# Reshaping a minibinder against a Parvularcula flagellar protein

The target is a flagellar protein from Parvularcula, and the sequence used may be just one domain of it.

Target sequence: MGLRLRLRPNERIIVNGCVLTNGDRRNTITVSSFGQVLRGKYVLQPEDAKTPIRRLYFTIQMLLISGCDDKMLRHASKLGAFVFTHMEDDDERADLLQAMDMVHLRDFYKALVKLHPLLELGQEAEEATEVPSELEAENQAFHAAVQERMTSKSMERAHG

Starting binder sequence: GEKLIEKLFKKLERLLKQASGENREKIEEMIEELREMAKTDPSKALVFLFRFYIEYRFEAAQER

The two are predicted to dock like this:
Amino acid sequence: MGLRLRLRPNERIIVNGCVLTNGDRRNTITVSSFGQVLRGKYVLQPEDAKTPIRRLYFTIQMLLISGCDDKMLRHASKLGAFVFTHMEDDDERADLLQAMDMVHLRDFYKALVKLHPLLELGQEAEEATEVPSELEAENQAFHAAVQERMTSKSMERAHG
Amino acid sequence: GEKLIEKLFKKLERLLKQASGENREKIEEMIEELREMAKTDPSKALVFLFRFYIEYRFEAAQER
């Protein structure tokens, strides 16, 4: 059987890289075939991506949504190296390494699932570290490009 | 620490088996340099190893 999802009003989920936004009422949908689903806290909002590791997560989330782009992959690699440099815990570093391997294999869904536990652990030390301004500017540019693509994709789907 | 360093070296060596020519030789020299660094400054070696691995993996995928 499929995966049954009861969606809250205006809830956003990601199914196989496609962003779905529920309407203004509770609705139930079923993902009837294979689907990689992210919902709730696994879908990071841009305003919540303030720490280096959350910026990395958000970048990988953008890769999942928009498809693979070599420039965005290189940006994710730079962010990954920056995050790794400022980590202190070896188990967290090992988890980051595994996630980056998944990114390079273009399995962005698994990379996000692997990284998610790290977003809450070690947050105080991570919050003291600022993302270099060049990486921040690149991240903002990629976010704007993904938002534009989502708007164009939505209009295409409306015609059916 | 030391276990993660060795894991990264294994990952690099695995990718190196697919490399050839001048690139292979350059990467082999870097690996030897990082192994020596790991003996004297493991924390620094780990950071450089990670950065090199990430960059090499990306460049190897683009390999000419």

The site is mostly helical. The target's Ala81, Phe84, Leu96, Leu97 and Met100 form a nonpolar patch, with Thr85, Asp90 and Arg93 toward one end and Asp70, Arg74, Asp101 and His104 toward the other. The 64-residue binder meets it with helices 1 and 3.

All structures and binding effects here are computed estimates that experiments would have to confirm. Every swap is made in the binder and compared with the parent, the best design up to that point.

## Valine 47 to asparagine

Val47, in helix 3, rests against the target's Thr85. Assume it becomes asparagine. Is binding predicted to drop?

No, it's predicted to rise, and this design becomes the parent. Asn47 still touches Thr85. The binder's Ile54 trades the target's His104 for Ala81, Arg57 gains a hydrogen bond to the target's Met100 backbone, and Tyr53 loses its packing against the target's Asp101. An amide may suit this polar edge, though the contacts give no clear cause.

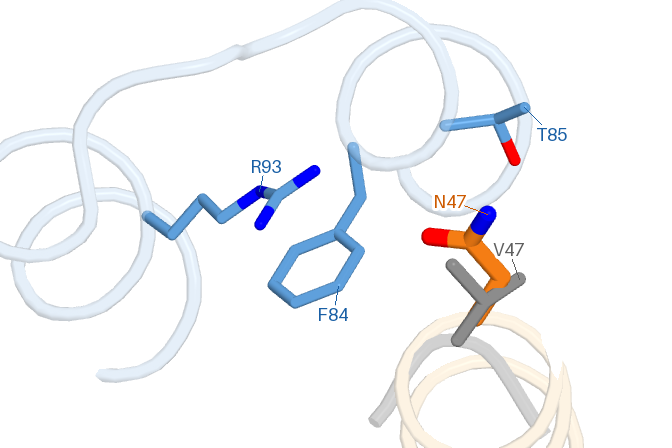
Valine 47 to asparagine, with the old side chain gray, the new one orange, and the target's Phe84, Thr85 and Arg93 blue. In every panel, a dashed line is a polar contact in that particular model; the discussion ignores those that don't recur across predictions.

## Leucine 46 to tyrosine

Leu46, in helix 3, lies against the target's Phe84 and Arg93. Is predicted binding better with tyrosine there, or not?

Not. It's far worse. Tyr46 keeps both contacts and adds a hydrogen bond to the target's Asp90, so the contacts don't explain the loss. The ring may be too bulky.

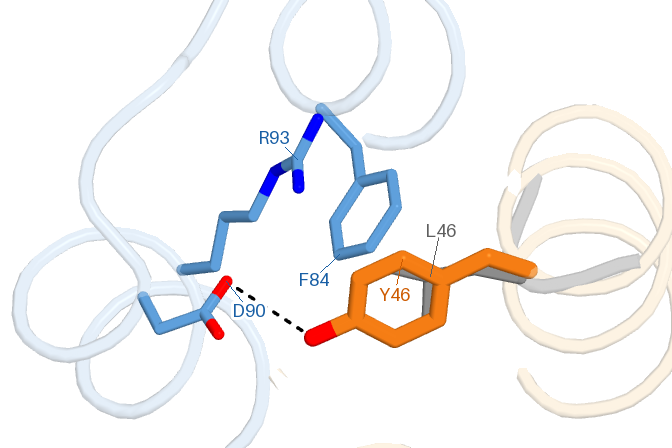
Leucine 46 to tyrosine near the target's Phe84, Asp90 and Arg93, with the old binder laid onto the new pose.

## Leucine 46 to valine

The same leucine, touching the target's Phe84 and Arg93, now becomes valine. Is this variant predicted to bind worse than the parent?

No, it is about equivalent, and the parent stays. Val46 reaches only Phe84, while the binder's Lys7 picks up the target's Leu97 and Gln62 hydrogen-bonds to its Asp70. A smaller nonpolar side chain seems sufficient.

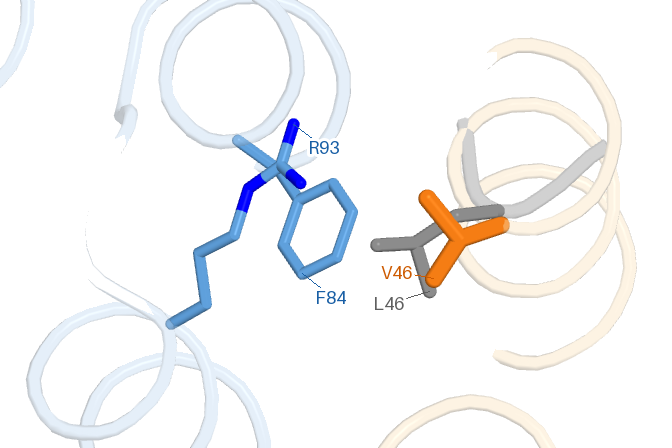
Leucine 46 to valine beside the target's Phe84 and Arg93.

## Lysine 10 to glutamate, arginine 57 to methionine

Lys10, in helix 1, has no steady partner. Arg57, in helix 3, forms a salt bridge with the target's Asp101, bonds to the Met100 backbone and touches His104. Assume they become glutamate and methionine. Is binding predicted to drop?

Yes, it's predicted to drop. Met57 keeps only His104, and Glu10 finds no partner. Losing the salt bridge or making the binder more negative could matter, but the two swaps can't be separated.

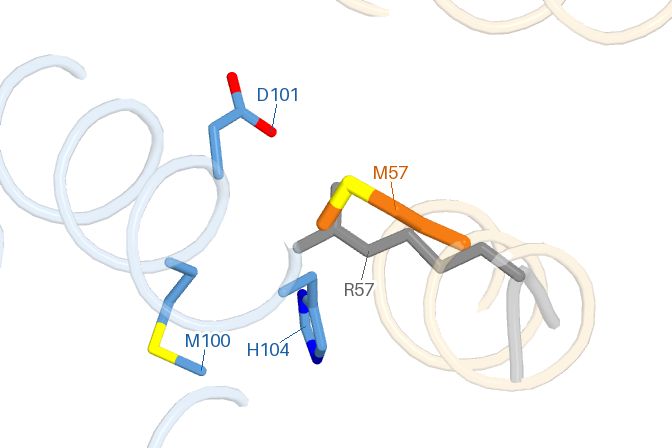
Arginine 57 to methionine beside the target's Met100, Asp101 and His104.

## Phenylalanine 50 to methionine, phenylalanine 58 to tyrosine

In helix 3, Phe50 sits among the target's Ala81, Phe84, Leu96 and Leu97, while Phe58 meets Leu73 and Arg74. Is modelled binding better with methionine at 50 and tyrosine at 58, or not?

Not. It's much worse, and no reliable bound arrangement emerges. Flexible methionine may fill the nonpolar patch less well than a flat ring, though the added hydroxyl could also contribute.

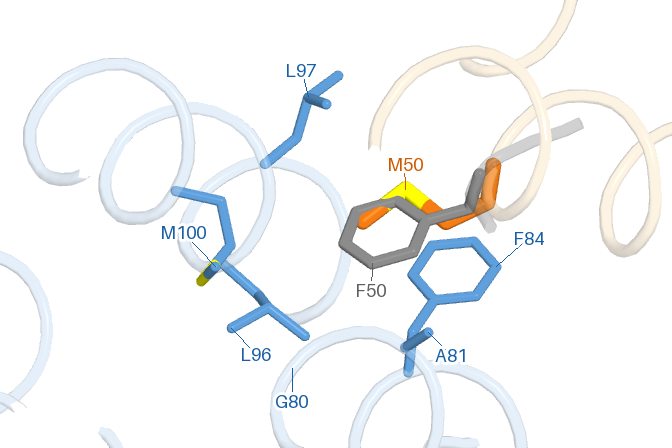
Phenylalanine 50 to methionine among the target's Ala81, Phe84, Leu96 and Leu97.

## Leucine 8 to glutamine, phenylalanine 50 to serine

Leu8, in helix 1, touches the target's Leu97, as does Phe50 within the nonpolar patch. With glutamine at 8 and serine at 50, is the variant predicted to bind worse than the parent?

Yes, far worse, and its position on the target is uncertain. Two polar replacements probably leave the patch poorly covered.

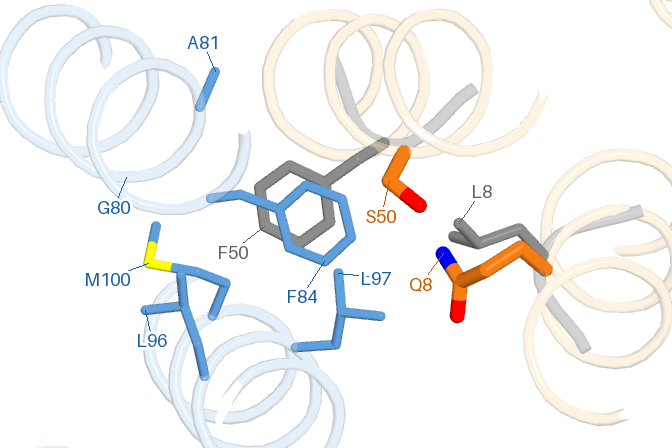
Phenylalanine 50 to serine and leucine 8 to glutamine near the target's Phe84, Leu96 and Leu97.

## Leucine 4 to arginine

Leu4, in helix 1, nestles against the target's Phe84, Arg93 and Ala94. Assume arginine replaces it. Is binding predicted to drop?

Yes, it's predicted to drop sharply, with no dependable placement. The swap probably forces a positive charge into a nonpolar contact, next to the already positive Arg93.

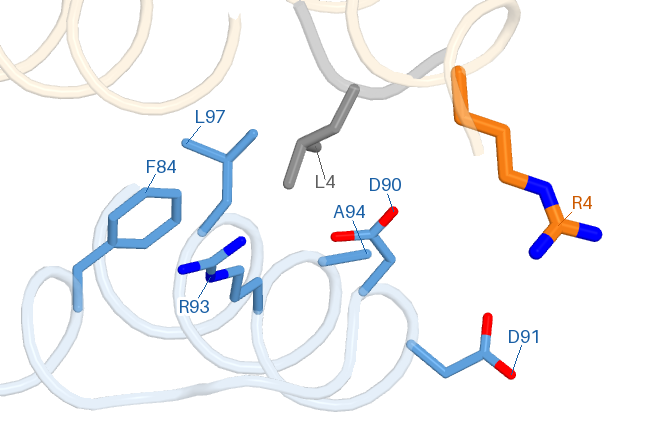
Leucine 4 to arginine near the target's Phe84, Arg93 and Ala94, with the variant laid onto the parent's pose.

## Leucine 8 to lysine, leucine 46 to tyrosine

Leu8 covers the target's Leu97, and Leu46 meets Phe84 and Arg93. Is predicted binding better after they become lysine and tyrosine, or not?

Not. It's far worse, and the complex can't be modelled with confidence. Tyr46 is very costly even alone, so this says little about Lys8.

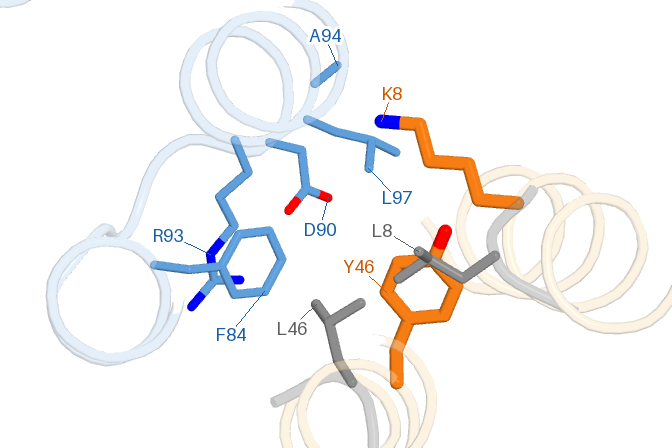
Leucine 8 to lysine and leucine 46 to tyrosine near the target's Phe84, Arg93 and Leu97, with the variant laid onto the parent's pose.

## Isoleucine 54 to serine, glutamine 62 to leucine

In helix 3, Ile54 contacts the target's Ser77 and Ala81, and Gln62 grazes Asp70 and Arg74. Is the variant with serine at 54 and leucine at 62 predicted to bind worse than the parent?

Yes, much worse. Ser54 only brushes Ser77 and His104, and Leu62 hardly reaches Asp70. The binder's Phe50 and Tyr53 gain some packing, but Arg57 loses its backbone hydrogen bond. Serine may be too small to fill the space.

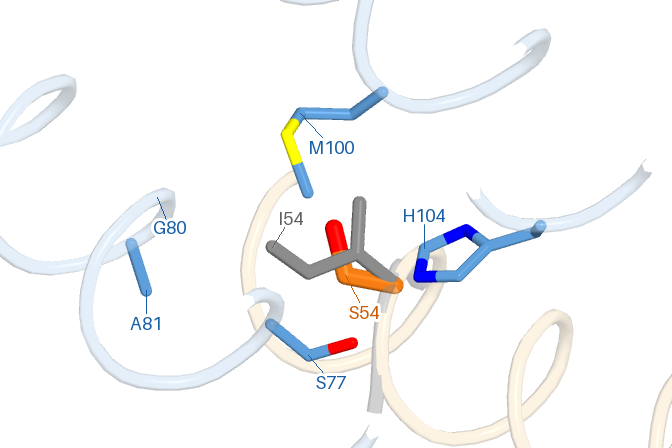
Isoleucine 54 to serine near the target's Ser77, Ala81 and His104.

## Isoleucine 54 to asparagine, glutamate 59 to glutamine

Ile54 leans on the target's Ser77 and Ala81, and Glu59, further along helix 3, forms a salt bridge with Arg74. Assume they become asparagine and glutamine. Is binding predicted to drop?

Yes, it's predicted to fall steeply. Asn54 hydrogen-bonds to the Ser77 backbone, Gln59 has no steady partner, and the binder's Arg57 loses its bond to the target's Met100. In this parent, one new hydrogen bond apparently can't offset the combined losses.

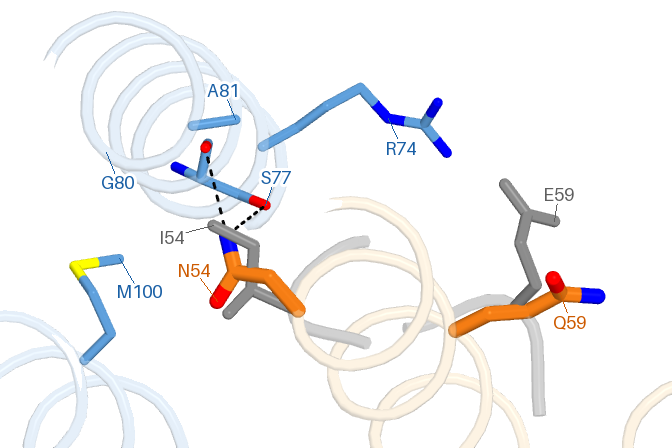
Isoleucine 54 to asparagine and glutamate 59 to glutamine near the target's Arg74, Ser77 and Ala81.

## Phenylalanine 58 to leucine, glutamine 62 to leucine

Phe58 rests on the target's Leu73 and Arg74, while Gln62 skims Asp70 and Arg74. Is predicted binding better after both become leucine, or not?

Better, yes, and this becomes the parent. Leu58 keeps the old partners and adds Ser77 and His104, while Leu62 settles against Asp70 and Arg74. The binder's Ile54 and Ala61 also reach His104, although some packing on the target's Ala81 and the bond to its Met100 disappear. Together, the leucines probably let this end of the helix fit more closely.

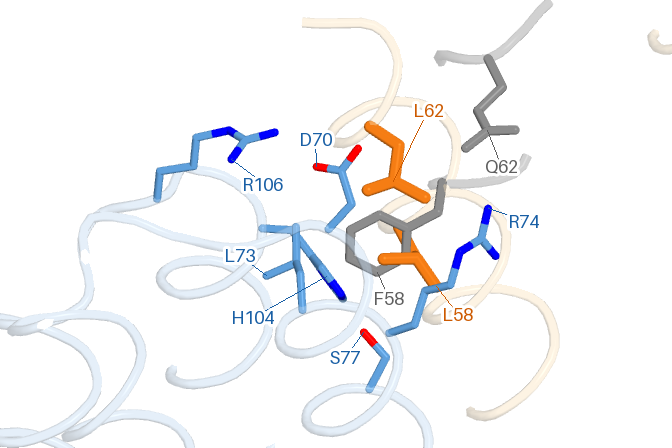
Phenylalanine 58 and glutamine 62 to leucine near the target's Asp70, Leu73, Arg74, Ser77 and His104.

## Phenylalanine 50 to tryptophan, tyrosine 53 to arginine, leucine 58 to serine

Phe50 fills the nonpolar patch, Tyr53 touches the target's Leu97 and hydrogen-bonds to Asp101, and Leu58 spans Leu73 to His104. With tryptophan, arginine and serine respectively, is the variant predicted to bind worse than the parent?

Yes, far worse, with no trustworthy docking. Crowding at 50, a new charge at 53 and lost packing at 58 are all possible causes.

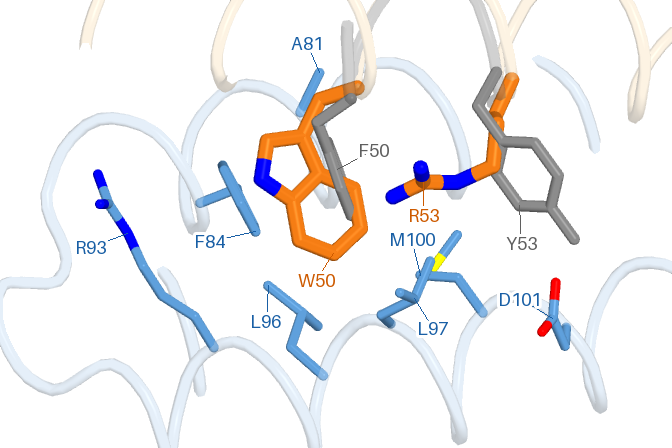
Phenylalanine 50 to tryptophan and tyrosine 53 to arginine near the target's Phe84, Leu97 and Asp101, with the variant laid onto the parent's pose.

## Phenylalanine 50 to valine, arginine 57 to asparagine, leucine 62 to histidine

Phe50 occupies the patch, Arg57 pairs with the target's Asp101 and touches His104, and Leu62 meets Asp70 and Arg74. Assume they become valine, asparagine and histidine. Is binding predicted to drop?

Yes, it's predicted to drop greatly, and the binder shifts. Val50 keeps the target's Ala81 and Phe84 but misses Leu96 and Leu97. Asn57 hydrogen-bonds to His104 and His62 to Asp70, yet these bonds apparently don't replace the lost packing and salt bridge.

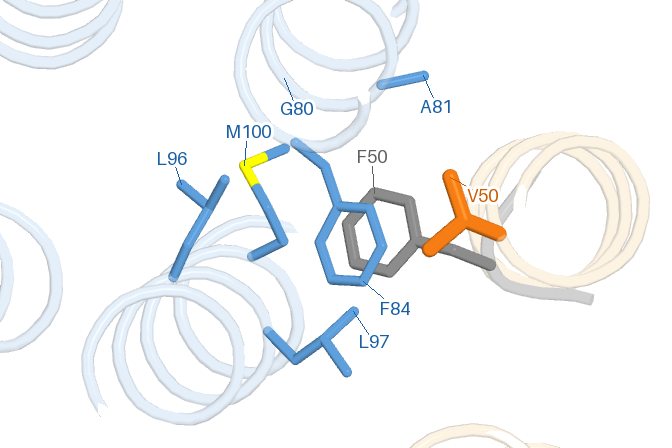
Phenylalanine 50 to valine among the target's Ala81, Phe84, Leu96 and Leu97.

## Isoleucine 54 to asparagine, glutamate 59 to tyrosine

Ile54 now contacts the target's Ser77, Met100 and His104, and Glu59 pairs with Arg74. Is modelled binding better with asparagine at 54 and tyrosine at 59, or not?

Not better; about unchanged, so the parent stays. Asn54 hydrogen-bonds to both the backbone and side chain of Ser77, while Tyr59 makes no lasting contact. The earlier Asn54 design fares much worse, so the extra bond, the different parent or the residue at 59 may matter.

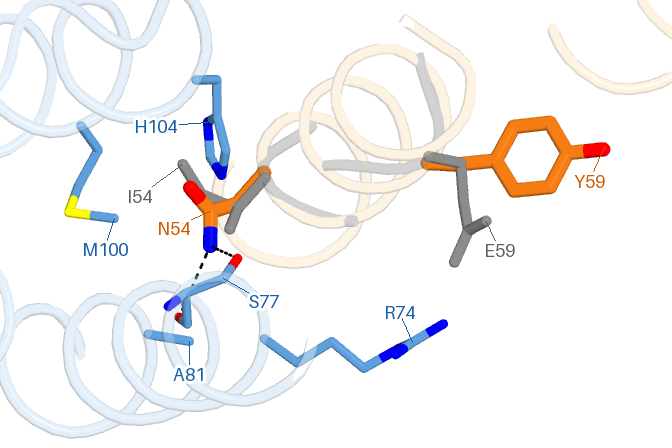
Isoleucine 54 to asparagine and glutamate 59 to tyrosine near the target's Arg74, Ser77, Met100 and His104.

## Isoleucine 54 to methionine, arginine 57 to methionine, leucine 58 to valine

All three touch the target's His104. Ile54 also meets Ser77 and Met100, Arg57 pairs with Asp101, and Leu58 reaches Leu73, Arg74 and Ser77. Is the variant with two methionines and a valine predicted to bind worse than the parent?

No, it is better, and it becomes the parent. Met54 lies on Met100 and His104, Met57 on His104, and Val58 keeps all of leucine's partners. The binder's Leu62 gains Leu73. Nonpolar packing by the group seems to outweigh the lost salt bridge.

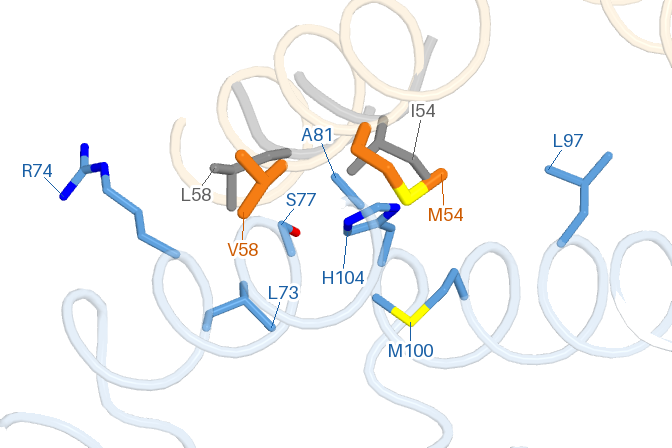
Leucine 58 to valine and isoleucine 54 to methionine near the target's Leu73, Ser77, Met100 and His104.

## Leucine 4 to alanine, lysine 11 to arginine, tyrosine 53 to phenylalanine

Leu4 meets the target's Phe84, Arg93 and Ala94. Lys11 and Tyr53 both touch Leu97 and hold Asp101, by salt bridge and hydrogen bond respectively. Assume they become alanine, arginine and phenylalanine. Is binding predicted to drop?

Yes, it's predicted to drop. Ala4 touches only Asp90, while Arg11 and Phe53 keep Leu97 but release Asp101. Either the thinner packing or the lost polar links could be responsible.

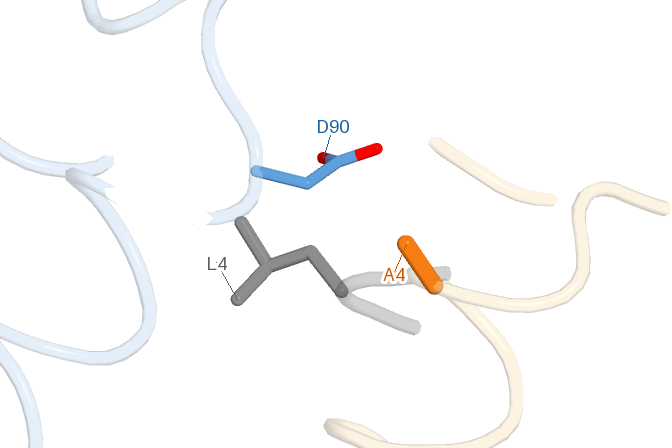
Leucine 4 to alanine beside the target's Asp90, with the old binder laid onto the new pose.

## Arginine 51 to asparagine

Arg51, in helix 3, only grazes the target's Ala81. Is predicted binding better with asparagine there, or not?

Not better; essentially unchanged, and the swap isn't kept. Asn51 makes the same faint contact, suggesting this position now contributes little.

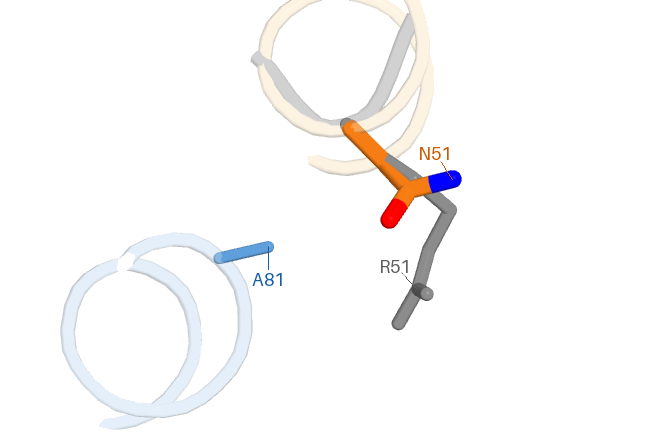
Arginine 51 to asparagine beside the target's Ala81.

## Leucine 4 to methionine

Leu4 sits against the target's Phe84, Arg93 and Ala94. Is the methionine variant predicted to bind worse than the parent?

No, it is roughly equivalent, and the parent stays. Met4 keeps all three partners, probably because it resembles leucine in size and nonpolar character. The binder's Leu46 gains contact with Arg93 as Asn47 loses a hydrogen bond to it.

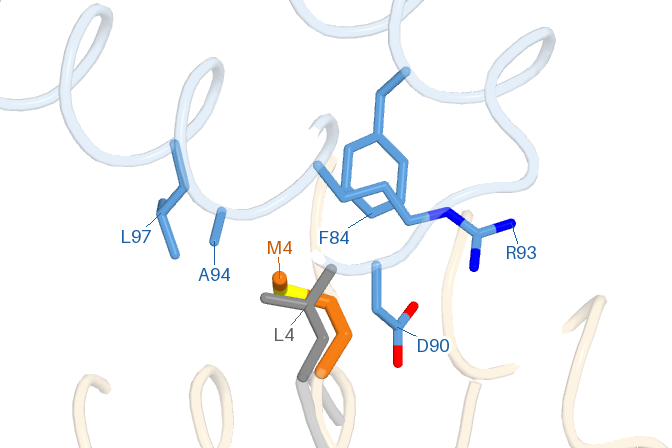
Leucine 4 to methionine near the target's Phe84, Arg93 and Ala94.

## Asparagine 47 to tyrosine

In this parent, Asn47 touches the target's Thr85 and hydrogen-bonds to Arg93. Assume tyrosine takes its place. Is binding predicted to drop?

Yes, it's predicted to drop. Tyr47 keeps Thr85 but loses the hydrogen bond. A compact amide seems to suit this edge better than either a large ring or valine.

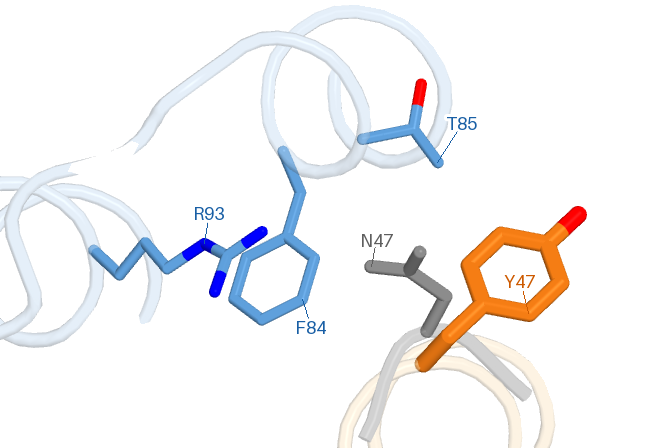
Asparagine 47 to tyrosine near the target's Phe84, Thr85 and Arg93.

## What this target wants from a binder

The best design carries Asn47, Met54, Met57, Val58 and Leu62. Its interface is modelled with confidence, and it is predicted to bind far better than the starting binder.

Final sequence: GEKLIEKLFKKLERLLKQASGENREKIEEMIEELREMAKTDPSKALNFLFRFYMEYMVEAALER

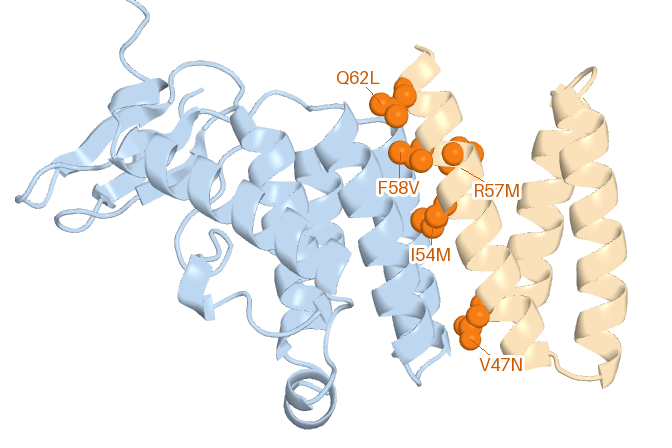
The final complex, with the target pale blue, the binder pale orange and the side chains that differ from the start as orange spheres.

The predictions favor a nonpolar center, with the binder's Phe50 on the target's Ala81, Phe84, Leu96 and Leu97. Every design replacing it fares far worse, though each carries other swaps too. Around it, they favor leucine or methionine at 4, leucine at 8, and leucine or valine at 46.

Toward the end of helix 3, they favor nonaromatic, nonpolar side chains at 54, 57, 58 and 62, covering the target's Leu73, Met100 and His104. That evidence comes from combined swaps, and asparagine at 54 is tolerated in one setting.

At the edges, the predictions favor asparagine at 47, near the target's Thr85 and Arg93, and keeping the binder's Lys11 and Tyr53 on Asp101. The salt bridges from binder positions 57 and 59 appear dispensable in some combinations, and position 51 accepts arginine or asparagine.

The predictions argue against arginine at 4, tyrosine at 46 or 47, and giving up central packing for hydrogen bonds at the rim.